The target is the ribosomal subunit interface protein from the Parcubacteria group.

Target sequence: MRVSLKGTNIALLESTREYVYRKIVRMTEKLLVRECEAISLEIEVGKTTKHHKTGPYFRAEANLSTGKNLLRAEAAGETLNEAIDLVEEELEVEIKKFKERRRSLMLKNARKLKRE

Starting binder sequence: SSEKEELKEKFKEEVEKVIKENPDLDEEFLNIINRLKEAFEKNMEEAGDDSVDKMIDFFDKLVEENDLSERDFEILVKLAKAGIKLIREYLKNQ

All the structures and outcomes here are computed predictions, which no measurement has verified.

## Mutant 1

We begin with E64→Y + S69→K, which presumably makes the binder far inferior to the starting design, our first baseline. In that design, the binder's E64 hydrogen-bonds through its backbone to target R103 and rests on target L107, while its loop residue S69 meets target E35. The mutant has no reliably predicted binding position, and we cannot tell which mutation is responsible.

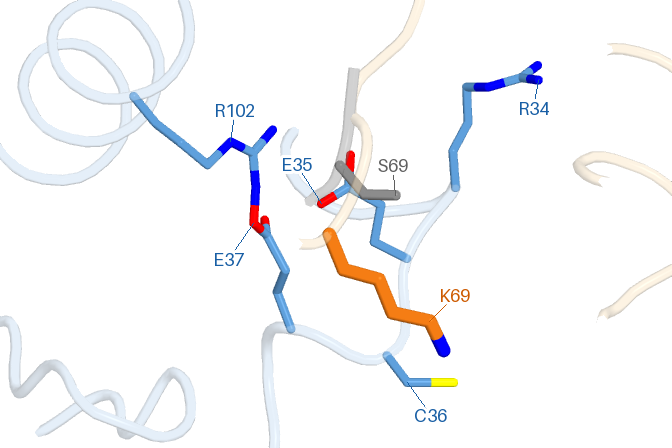
S69→K near target R34, E35 and R102, with the old side chain in gray, the new one in orange and target residues in blue. In every panel, a dashed line is a polar contact in that particular model; the text follows the consensus of the predictions, so the two can differ.

## Mutant 2

Under E28→T + I56→V, predicted binding is better. In the binder's helix 2, T28 gives up a salt bridge and only grazes target R34. In helix 3, the smaller V56 still packs against target L113 and K114. Binder D53 and R88 gain contacts with K114, while E64 and D67 lose some elsewhere. Perhaps valine lets the helices settle closer, but neither mutation is tested alone. Both go into the new baseline.

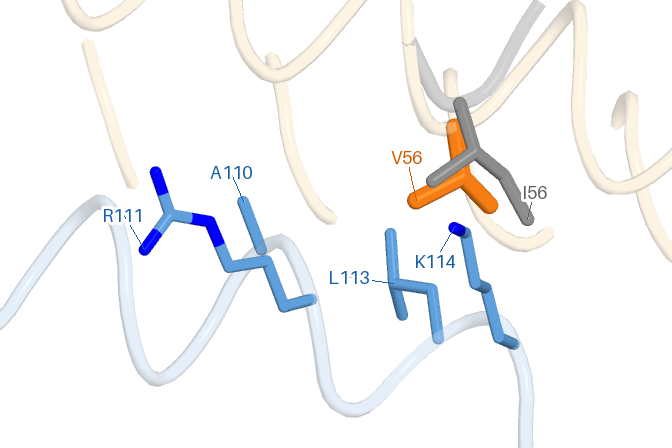
I56→V beside target A110, R111, L113 and K114.

## Mutant 3

Within the binder's helix 3, D60→M increases the predicted affinity. Aspartate forms a salt bridge with target R111; methionine instead lies across target L107, A110 and R111. Covering this largely nonpolar patch with a flexible, hydrophobic side chain seems to be worth more than the charge pair. We carry M60 forward with T28 and V56.

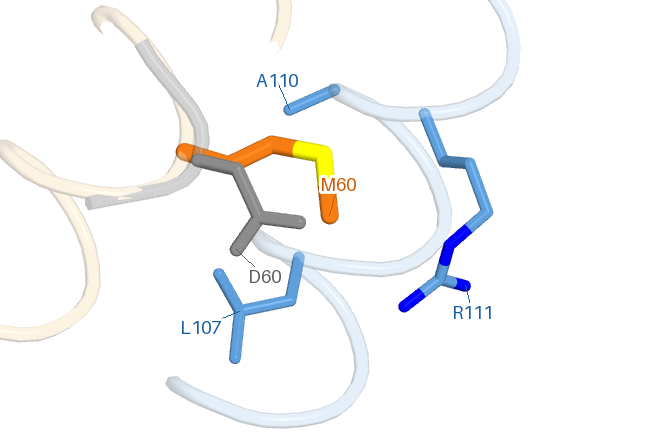
D60→M with target L107, A110 and R111.

## Mutant 4

Swapped into the baseline, V63→E + E64→Y severely impairs modelled binding. On the binder's helix 3, V63 normally sits against target M106 and L107, while E64 only brushes target R103 and L107. No convincing complex emerges for the mutant. Burying a charge at 63 is a plausible cause, although Y64 may contribute too.

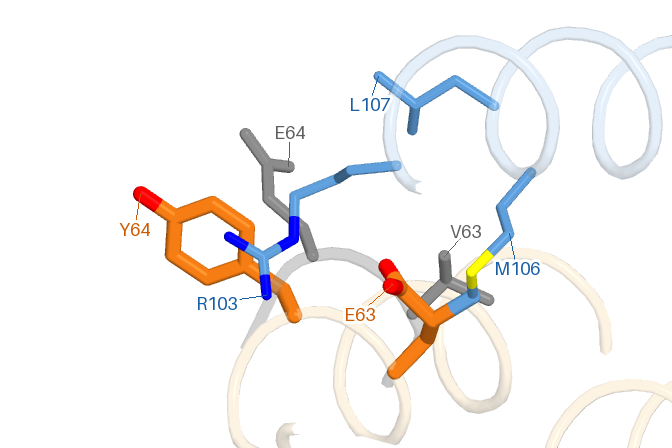
V63→E + E64→Y near target R103, M106 and L107.

## Mutant 5

The interface with F73→P is likely far worse than the baseline's. The binder's F73 reaches from helix 4 to target M106 and N109, and with proline there, the binder's placement becomes uncertain. Proline removes both the aromatic ring and a backbone hydrogen-bond donor, so packing and helix shape may both suffer.

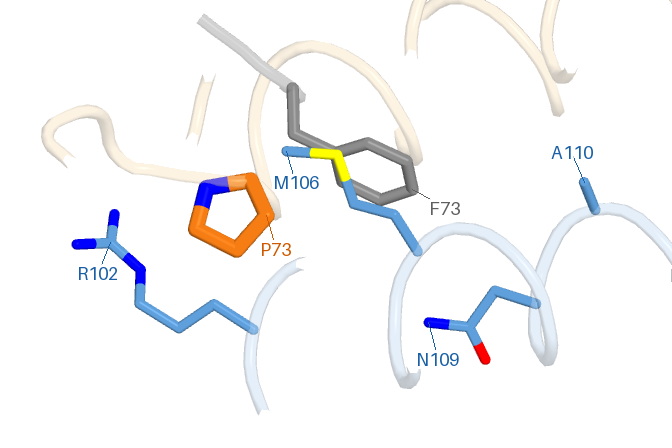
F73→P near target M106, N109 and A110.

## Mutant 6

V77→L, also in helix 4, presumably leaves the binder on par with the baseline. Valine makes no consistent contact, whereas the longer leucine reaches target L113. In the binder's loop, S69 picks up target R34 and L68 loses target M106. An added contact need not bring a net gain, and V77 stays.

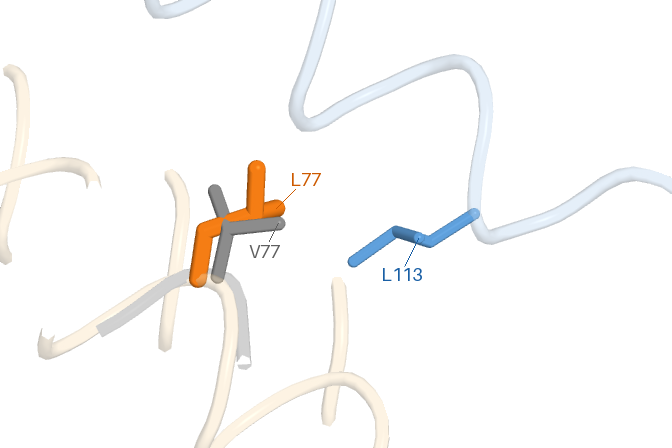
V77→L next to target L113.

## Mutant 7

With I84→F + R88→W, binding is expected to be worse. Both sit in the binder's helix 4. F84 still touches target L113, as isoleucine does. R88, however, donates hydrogen bonds to the backbone of target L113, K114 and E116, and tryptophan holds no lasting contact there. Arginine suits the exposed carbonyls at a helix end, so its loss is the likelier cause, though the pair is not separated.

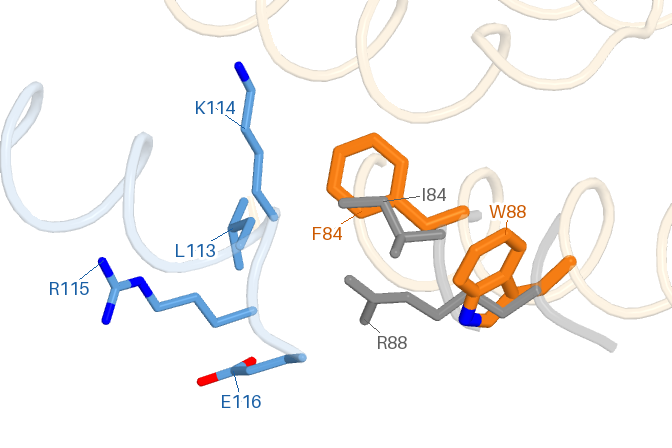
I84→F + R88→W beside target L113, K114, R115 and E116.

## Mutant 8

At the other end of helix 4, D72→E + E74→K does not appreciably alter the computed affinity. The binder's E72 preserves the salt bridge to target R34, and position 74 has no steady partner before or after. Either acid apparently serves at 72. Neither mutation is kept.

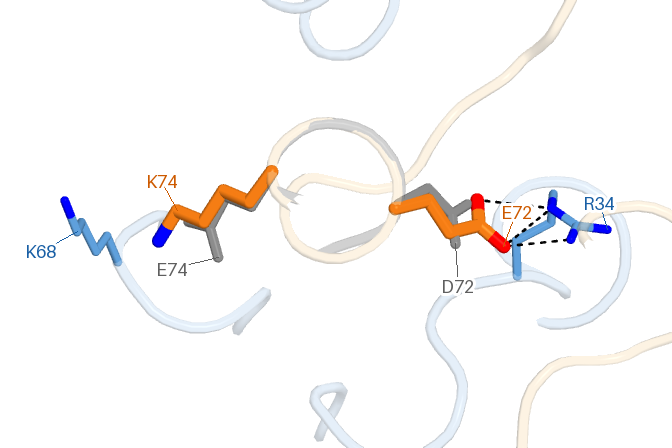
D72→E + E74→K with target R34 and K68.

## Mutant 9

Introduced into the baseline's helix 3, D53→Y + D57→Q leaves predicted binding about the same. Tyrosine leans on target K114 just as D53 does, and glutamine replaces D57's salt bridge to that lysine with a hydrogen bond. K114 seems to accept neutral partners, and the baseline stands.

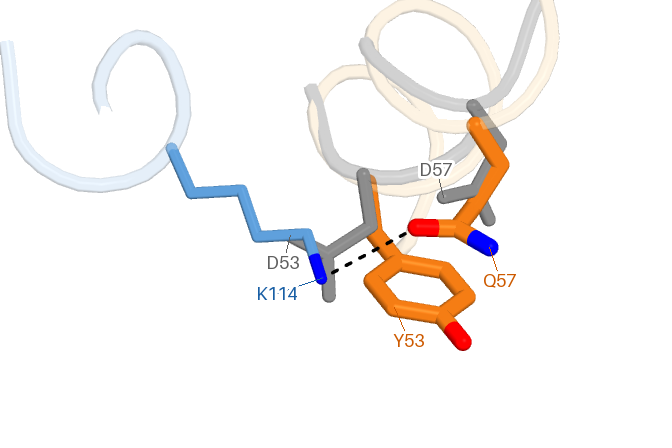
D53→Y + D57→Q around target K114.

## Mutant 10

For L68→Y, the interface is likely much poorer than the baseline's. Yet this binder loop residue keeps both its backbone hydrogen bond to target R102 and its packing against target M106. The contacts do not explain the drop; possibly the larger ring fits badly in a space that suits leucine.

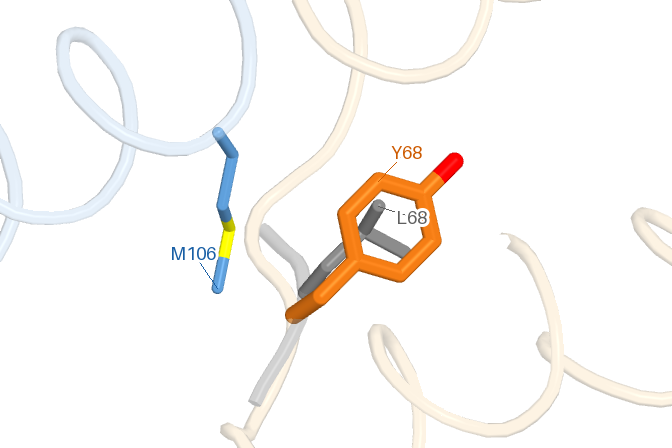
L68→Y beside target M106.

## Mutant 11

V56→D + S69→Y presumably makes the binder far inferior to the baseline. Its D56 keeps target K114 but loses L113, and the salt bridge from binder D57 to K114 disappears. In the loop, Y69 touches target R34 as well as E35. I suspect the charge replacing a hydrophobic contact at 56, but tyrosine could share the blame.

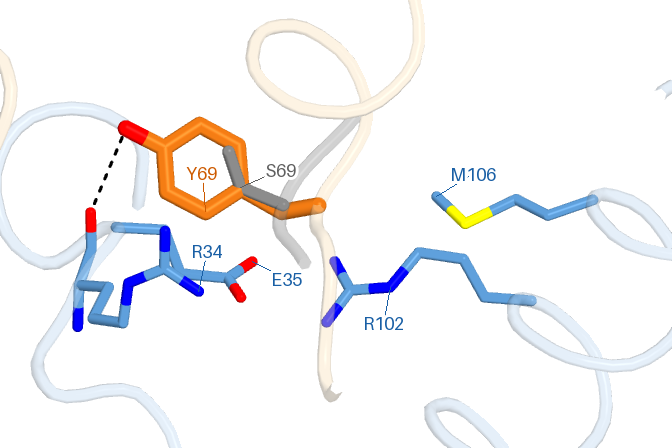
S69→Y near target R34, E35, R102 and M106.

## Mutant 12

Under F59→L, modelled binding is essentially unaffected. On the binder's helix 3, phenylalanine spans target A110 and L113, while leucine reaches only A110. Neighbouring contacts shift too: binder F73 takes over from M60 at A110, and binder I84 loses L113. This hydrophobic cluster seems able to rearrange around a smaller residue. We retain F59.

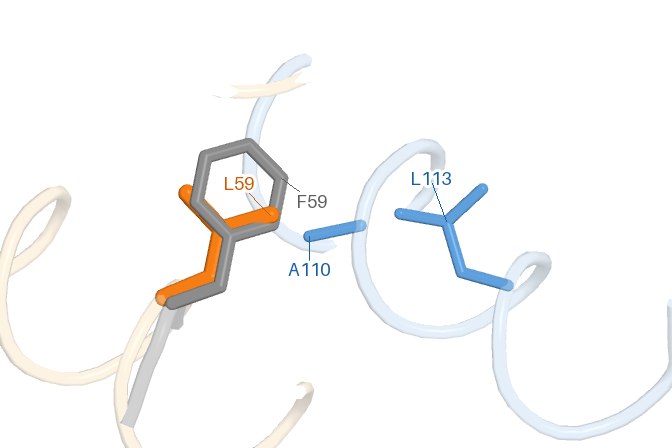
F59→L with target A110 and L113.

## Mutant 13

In the binder's helix 3, D53→A makes no real difference to predicted affinity. Aspartate rests against target K114, and alanine hardly reaches it. That contact therefore appears dispensable, and the baseline is unchanged.

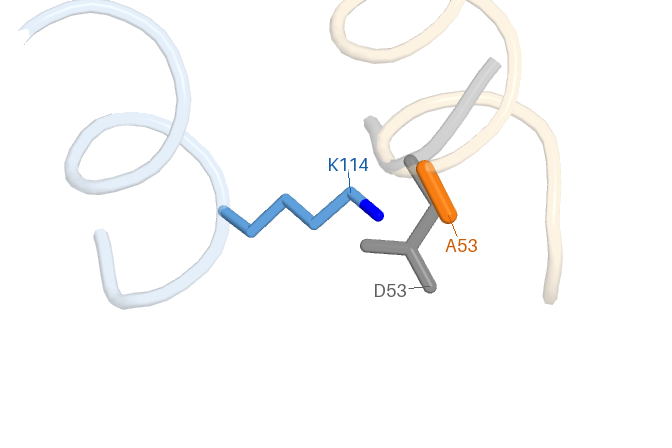
D53→A next to target K114.

## Mutant 14

Placed in the baseline, V63→E + I84→V sharply weakens expected binding. The binder's V63 ordinarily contacts target M106 and L107, and its I84 contacts target L113; the mutant cannot be placed with any confidence. Mutant 4 also carries E63 and behaves this way, which points to the charge, though neither mutant isolates it.

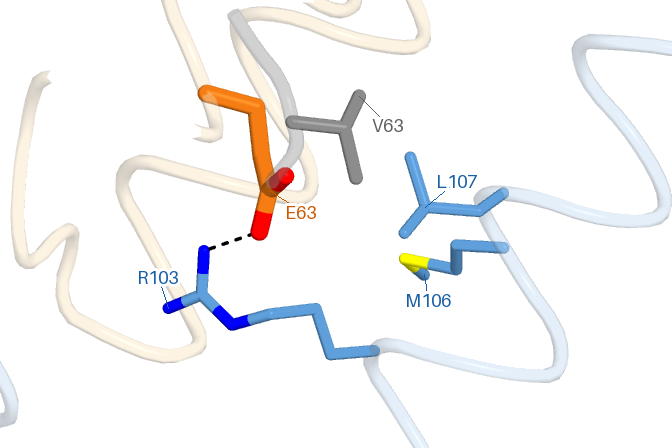
V63→E near target R103, M106 and L107.

## Mutant 15

The interface with E70→W is likely about equal to the baseline's. Early in the binder's helix 4, glutamate lies against target R102. Tryptophan extends that contact to target L105 and M106, while binder S69 loses target E35. The wider coverage brings no clear advantage, so E70 stays.

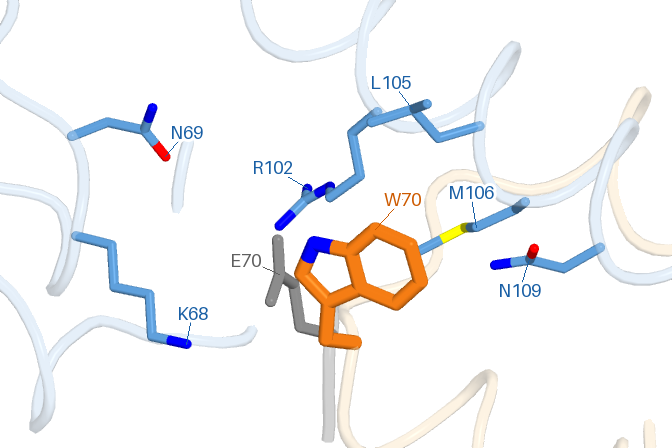
E70→W among target R102, L105, M106 and N109.

## Mutant 16

At the same position, E70→M presumably leaves the binder level with the baseline. Methionine lies against target R102, as glutamate and tryptophan do, which suggests that this contact does not need a negative charge. The mutation is not carried forward.

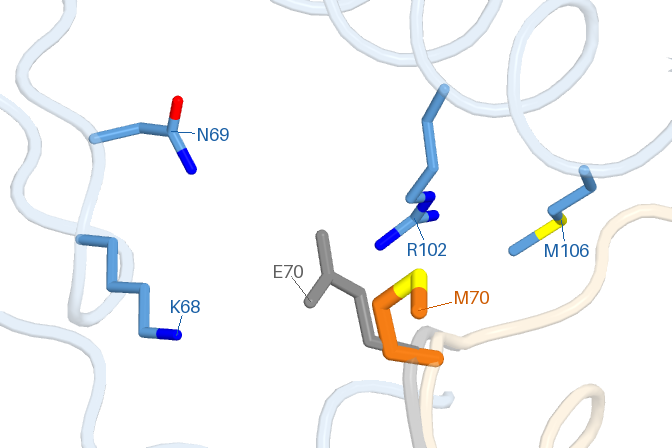
E70→M near target R102 and M106.

## Mutant 17

Under D26→E + E74→W, computed binding is worse. The binder's loop residue 26 loses its salt bridge to target R34 and merely skims target V33, while W74 in helix 4 gains target N109. Binder D72 also loses its bridge to R34, although T28 adds a hydrogen bond there. The lost charge pairs may outweigh the gains, but we cannot assign the result to either mutation.

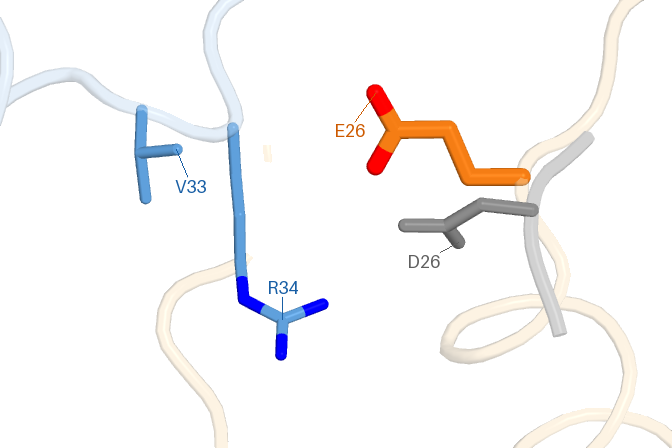
D26→E beside target V33 and R34.

## Mutant 18

Within the binder, V56→E decreases predicted affinity. Glutamate contacts target R111 and K114 and hydrogen-bonds to the K114 backbone, but it gives up valine's contact with target L113, and binder D57 loses its salt bridge. The same losses accompany aspartate in mutant 11, so position 56 seems to prefer a hydrophobic residue despite the positive charges nearby.

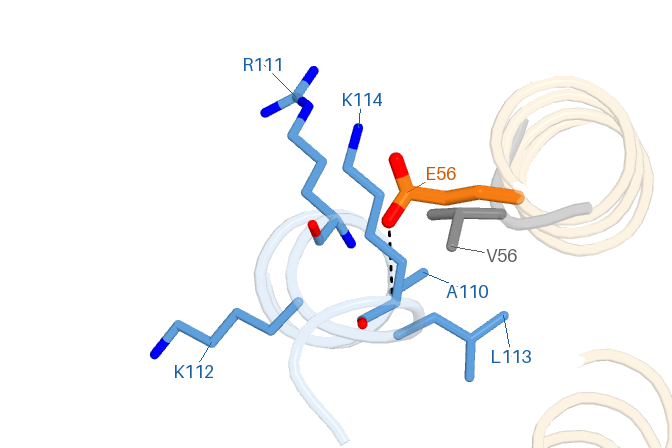
V56→E near target R111, L113 and K114.

## What this target wants

The best design overall carries E28→T + I56→V + D60→M. Its interface is confidently modelled, and it is predicted to bind far better than the starting design.

Final binder sequence: SSEKEELKEKFKEEVEKVIKENPDLDETFLNIINRLKEAFEKNMEEAGDDSVDKMVDFFMKLVEENDLSERDFEILVKLAKAGIKLIREYLKNQ

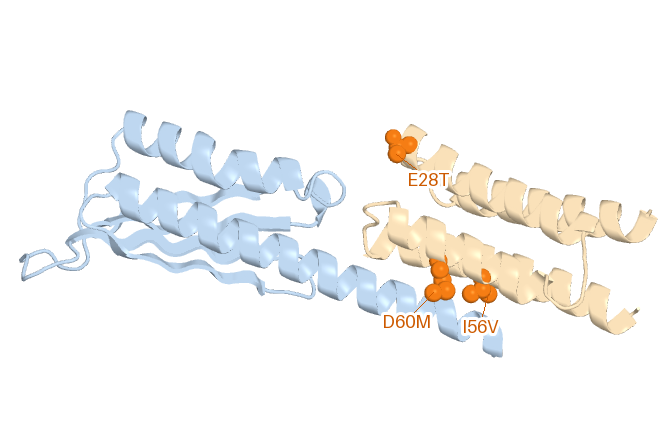
The whole final complex, with the target in pale blue, the binder in pale orange and the side chains that differ from the start as orange spheres.

The predictions favor a hydrophobic face laid along the target helix at M106, L107, A110 and L113. On the binder, that means a compact nonpolar residue at 56, methionine at 60, leucine at 68 and phenylalanine at 73, probably with valine at 63. I84 and either phenylalanine or leucine at 59 complete the face.

Around it, they appear to favor polar anchors: binder acids at 26 and 72 for target R34, and arginine at 88 for the backbone at the end of the target helix. Binder positions 53, 57, 70 and 77 tolerate the substitutions tried without benefiting from them.

They argue against acids at binder position 56 and probably 63, tyrosine at 68 and proline at 73. Tyrosine at 64, lysine or tyrosine at 69 and tryptophan at 88 are also suspect, though each appears only alongside another mutation.